The starting design was a 92-residue minibinder modelled against a bacterial DUF4258 domain-containing protein.

Target sequence: MNFIFRSHAIKRMFERSVGPEDMRHVPTTGKTIREYPDDTSYPSRLILGWVADKPLHVVVAVDAGTEASIIITVYEPDPTIWEADFKRKEP

Starting design: GEEPSPQPVEFLKFMKENVKKTIAYVKKNAKDFPKNSSLRDVLEDMEDQFELVKKLKKKYPKSKYLKEILDKIEEIAKKLIKKLIKAIKKMQ

The binder engaged the target through two helices. On helix 1, F11, F14 and M15 covered a hydrophobic patch formed by target F5, I10, M13, F14 and P20. Binder E17 formed a salt bridge with target R24, N18 hydrogen-bonded to the backbone of target F5, and Y25 lay against target I4, T66 and A68. On helix 2, D45 and Q49 bonded to the target segment from F5 to S7, while L52 and L56 rested on the target helix that follows it.

All structures and effects were computed, not measured experimentally. Each design made one replacement in the reference, the best binder up to that point.

## Design 1: Q49D

Q49D in the binder was predicted to weaken binding. On helix 2, Q49 had hydrogen-bonded to the backbone of target F5 and packed against S7 and I10. The variant could not be placed with confidence. Aspartate is shorter and lacks the amide donor, so it probably could not keep that bond.

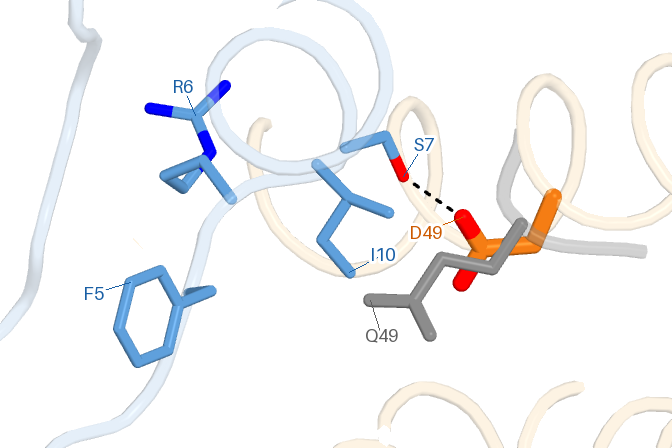
Q49D beside target F5, R6, S7 and I10, with the old side chain gray, the new one orange and target residues blue. In every panel, a dashed line is a polar contact in that particular model; the text counts only contacts that most of the models share.

## Design 2: F11W

In predicted binding, F11W was neither a gain nor a loss. On helix 1, F11 had touched target I10, M13 and F14. Tryptophan kept M13 and F14 and reached P20, while binder F14 picked up the contact with I10. The larger ring apparently only redistributed the packing, and it was not retained.

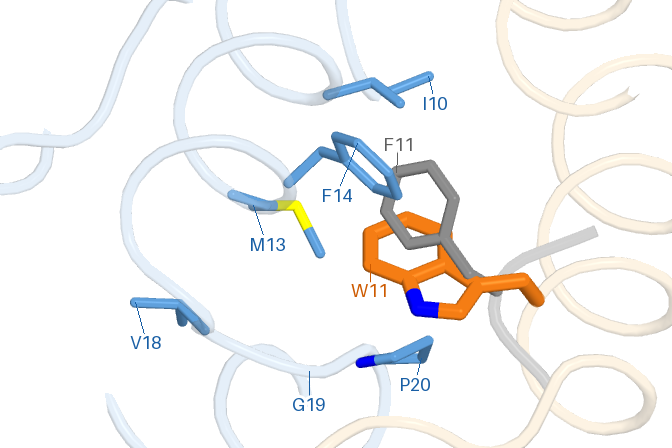
F11W with target I10, M13, F14 and P20.

## Design 3: D45G

According to the model, D45G likely diminished binding by a large margin. On helix 2, D45 had lain against target R6 and S7 and hydrogen-bonded to both the side chain and backbone of S7. No reliable pose emerged with glycine, which offers no side chain for these bonds and may also loosen the helix.

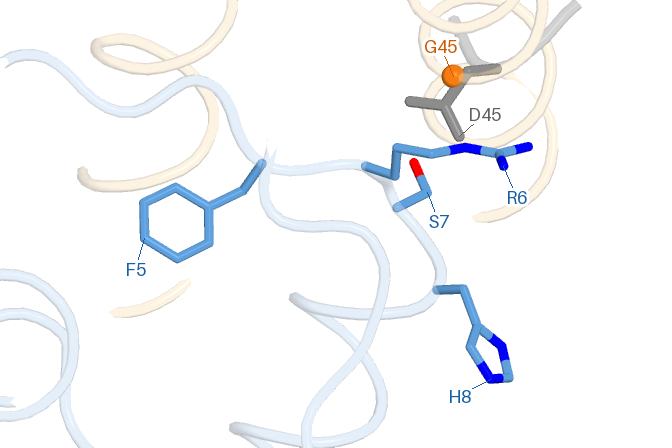
D45G near target R6, S7 and H8.

## Design 4: L52E

The L52E variant reduced predicted binding relative to the reference. L52, on helix 2, had packed against target I10 and K11, and the variant's placement was uncertain. Although glutamate could in principle pair with K11, a charge beside I10 was probably a poor substitute for nonpolar contact.

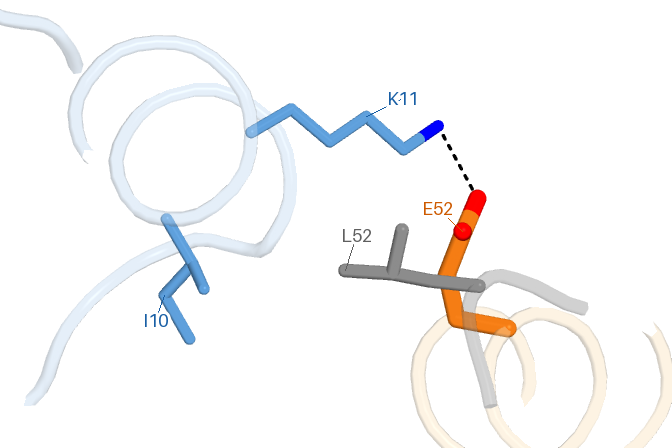
L52E next to target I10 and K11.

## Design 5: F14P

F14P in the binder weakened the modelled interaction. The ring of binder F14 had extended from helix 1 onto target F5, M13 and P20. The proline variant had no dependable binding mode. Loss of the ring's hydrophobic surface was a likely cause, and proline may also have distorted the helix.

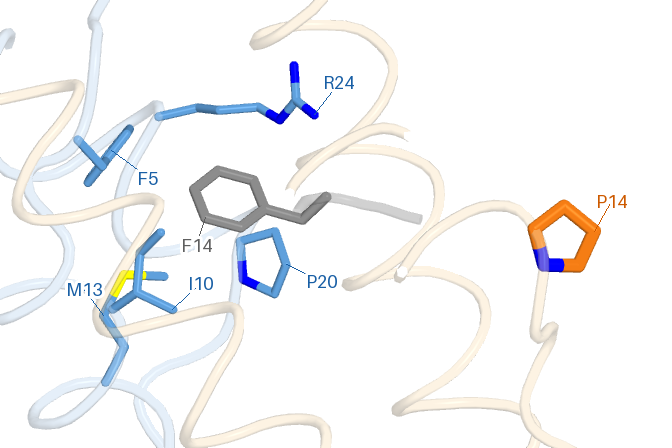
F14P, with the variant laid onto the earlier design's pose, near target F5, M13 and P20.

## Design 6: N18M

For predicted binding, N18M was a large step backward. N18, on helix 1, had both touched target F5 and hydrogen-bonded to its backbone. With methionine, the model did not settle on a complex. A nonpolar side chain would leave that backbone without its partner, which may explain the loss.

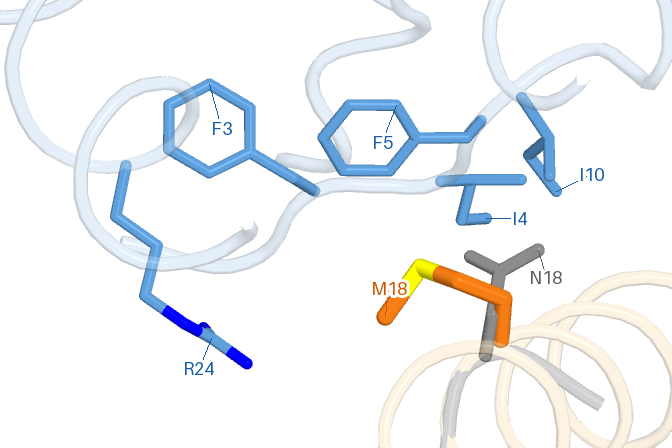
N18M alongside target F3, I4 and F5.

## Design 7: S38I

The model indicated that S38I likely had no effect on binding. On helix 2, S38 had only grazed target Y42, whereas isoleucine packed against it. Binder D41 also gained contact with target R6, but Q49 lost its packing on S7. These changes may have offset one another, and serine was kept.

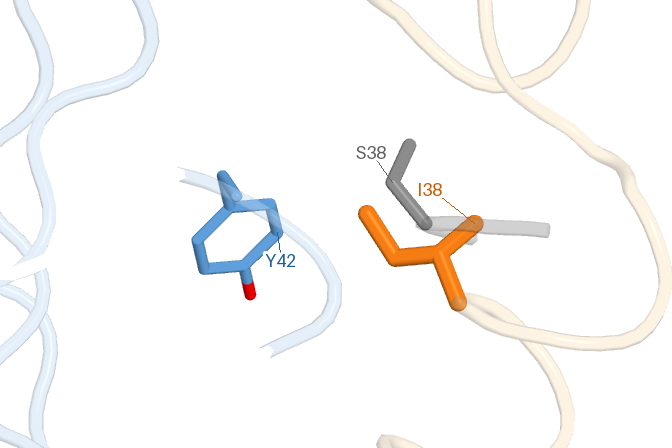
S38I beside target Y42.

## Design 8: D45Y

Relative to the reference, the D45Y variant lowered computed binding. Its pose was unresolved, so none of the aspartate's contacts with target R6 and S7 could be confirmed. Tyrosine supplied bulk where glycine had removed it, yet both fell short, suggesting that the site depended on a compact hydrogen-bond acceptor.

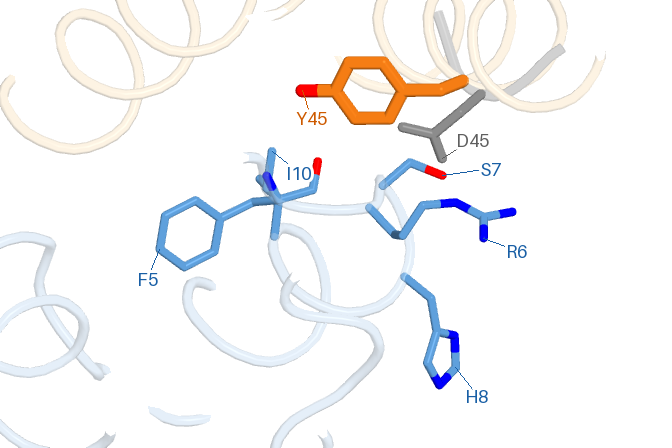
D45Y with target R6, S7, H8 and I10.

## Design 9: N18L

N18L in the binder was expected to weaken binding severely. As with methionine, no trustworthy pose was found. Leucine is close to asparagine in size and shape but cannot bond to the backbone of target F5, which strengthened the inference that the polar amide was what mattered.

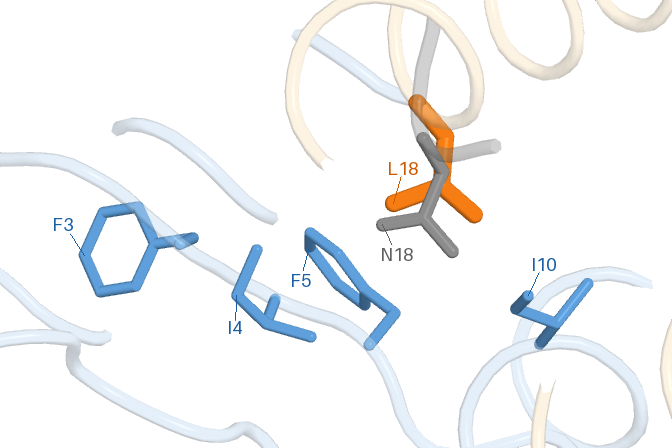
N18L near target F3, I4, F5 and I10.

## Design 10: D45Q

In terms of modelled binding, D45Q was a step down from the reference. Glutamine can form hydrogen bonds, but it gave no well-defined arrangement in place of the aspartate's hold on target S7. Polarity alone thus seemed insufficient. The site probably favored aspartate's short reach and its negative charge near target R6.

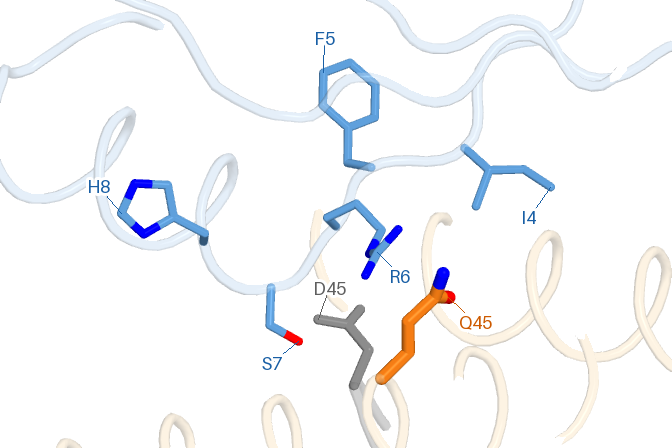
D45Q beside target F5, R6 and S7.

## Design 11: Y25W

By the model's account, Y25W likely enhanced binding, and substantially. On helix 1, Y25 had packed against target I4, T66 and A68 and hydrogen-bonded to D63. Tryptophan packed against I4, D63, T66 and I70 and hydrogen-bonded to T66. The broader indole probably filled this site between the target's strands and loop more fully while still offering a donor. This design became the reference.

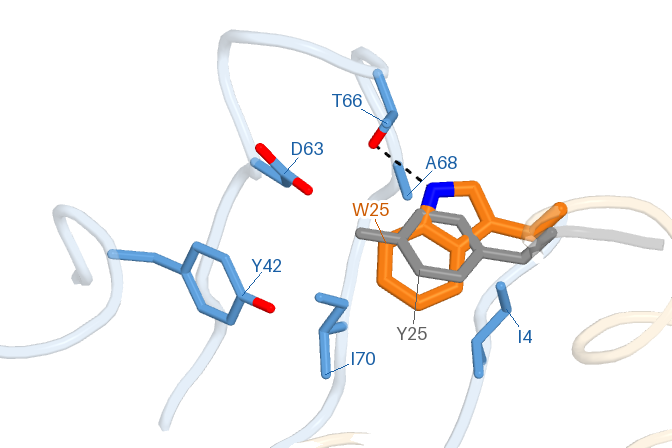
Y25W among target I4, D63, T66, A68 and I70.

## Design 12: F14G

The F14G variant sharply reduced predicted binding. Glycine removed the ring that had covered target F5, M13 and P20, and the binder's position became uncertain. Like the proline result, this suggested a need for a large hydrophobic side chain, although glycine's flexibility may have contributed.

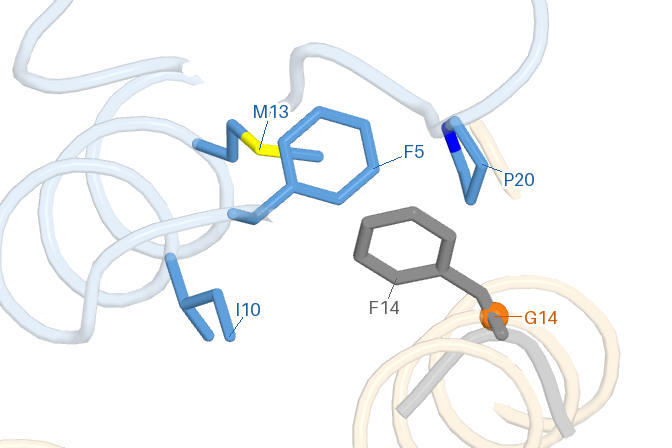
F14G with target F5, I10, M13 and P20.

## Design 13: L56E

L56E in the binder was computed to weaken binding. On helix 2, L56 had packed against target F14, which glutamate scarcely reached. Binder L52 gained contact with target K11, while binder D48 lost the hydrogen bond to target S7 that it made in the reference. A carboxylate was presumably a poor partner for the aromatic ring.

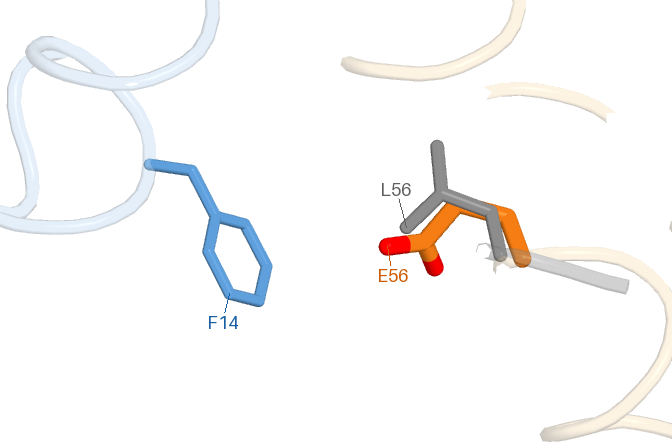
L56E next to target F14.

## Design 14: E3F

In predicted binding, E3F was an improvement over the reference. E3, in the binder's N-terminal loop, had made no persistent contact with the target. Phenylalanine packed against target F14, probably adding nonpolar cover to a ring already contacted from the binder's helices. This design, carrying Y25W and E3F, became the reference.

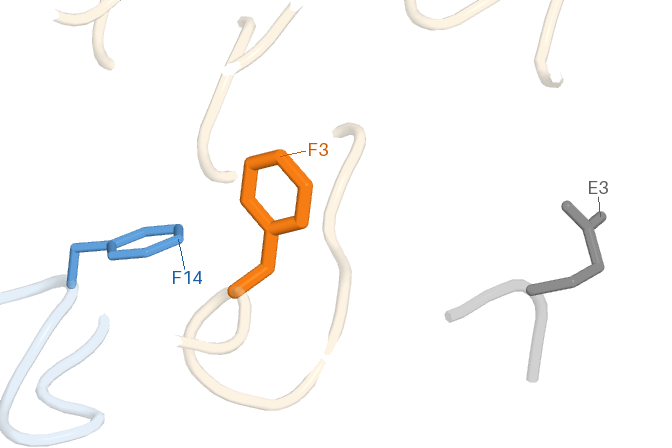
E3F, with the old binder laid onto the new pose, beside target F14.

## Design 15: Q49H

The model suggested that Q49H likely diminished binding. Histidine preserved the packing against target S7 and I10 but not the hydrogen bond to the F5 backbone, and binder D45 lost its packing on S7. Together with Q49D, this pointed to glutamine's reach and amide geometry as the features that suited the site.

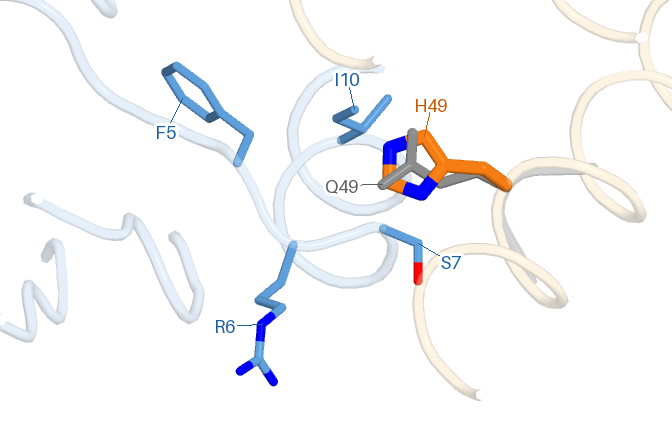
Q49H near target F5, R6, S7 and I10.

## Design 16: F14K

Against the reference, the F14K variant greatly reduced expected binding, and no credible pose was obtained. Lysine is long and tolerated in helices, but it would bring a charge to target F5, M13 and P20. The loss of the hydrophobic ring, shared with the proline and glycine variants, was the simplest explanation for all three results.

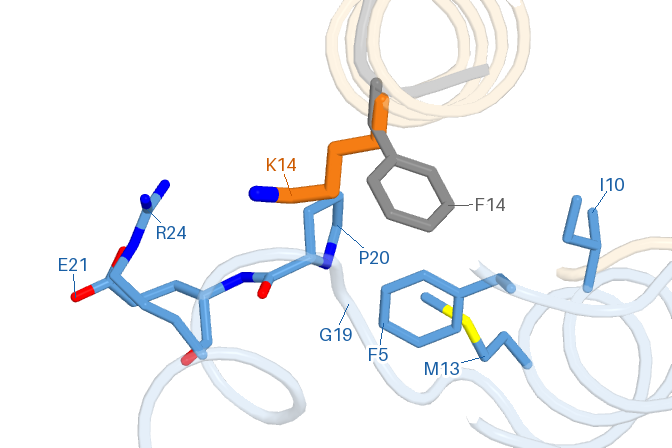
F14K, with the variant laid onto the earlier design's pose, near target F5, M13, P20 and R24.

## The resulting binder and the target's preferences

The best design overall combined Y25W and E3F. It was predicted to bind far better than the starting design, and its interface was modelled with confidence.

Final design: GEFPSPQPVEFLKFMKENVKKTIAWVKKNAKDFPKNSSLRDVLEDMEDQFELVKKLKKKYPKSKYLKEILDKIEEIAKKLIKKLIKAIKKMQ

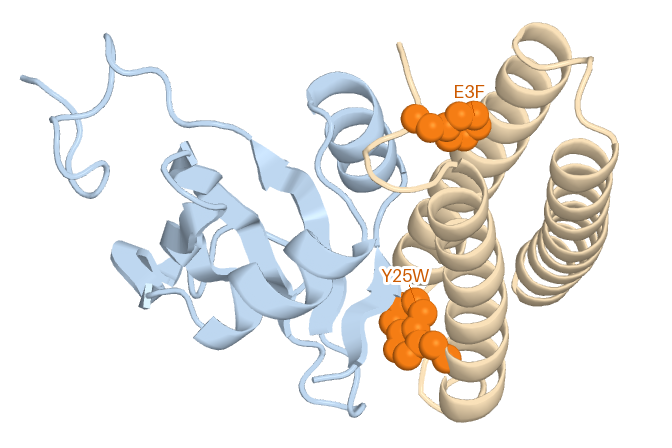
The whole final complex, with the target pale blue, the binder pale orange and the side chains that differ from the start shown as orange spheres.

In this complex, binder W25 packed against target I4, T66 and A68 and hydrogen-bonded to both D63 and T66, with binder N29 also touching T66. Binder P4 joined its neighbor F3 on target F14 and reached S17 and V18. Binder K21 bonded to target N2 and the backbone of target F3. P4, K21 and N29 were not varied, so their contributions remained untested.

The predictions favored precisely fitted polar side chains along the target segment from F5 to S7: asparagine at binder position 18 and glutamine at 49 for the F5 backbone, and aspartate at 45 for S7. Every alternative tried at these positions fared worse, including polar ones at 45 and 49.

Around that segment, they favored hydrophobic and aromatic side chains: phenylalanine at binder position 14 over target F5, M13 and P20, tryptophan at 25 between target I4 and T66, phenylalanine at 3 and leucine at 56 against target F14, and leucine at 52 beside target I10. Position 11 accepted either phenylalanine or tryptophan, and extra packing at 38 brought no evident benefit. The predictions argued against charges at binder positions 14, 52 and 56, glycine or proline at 14, and nonpolar side chains in place of the hydrogen-bonding residues at 18 and 45.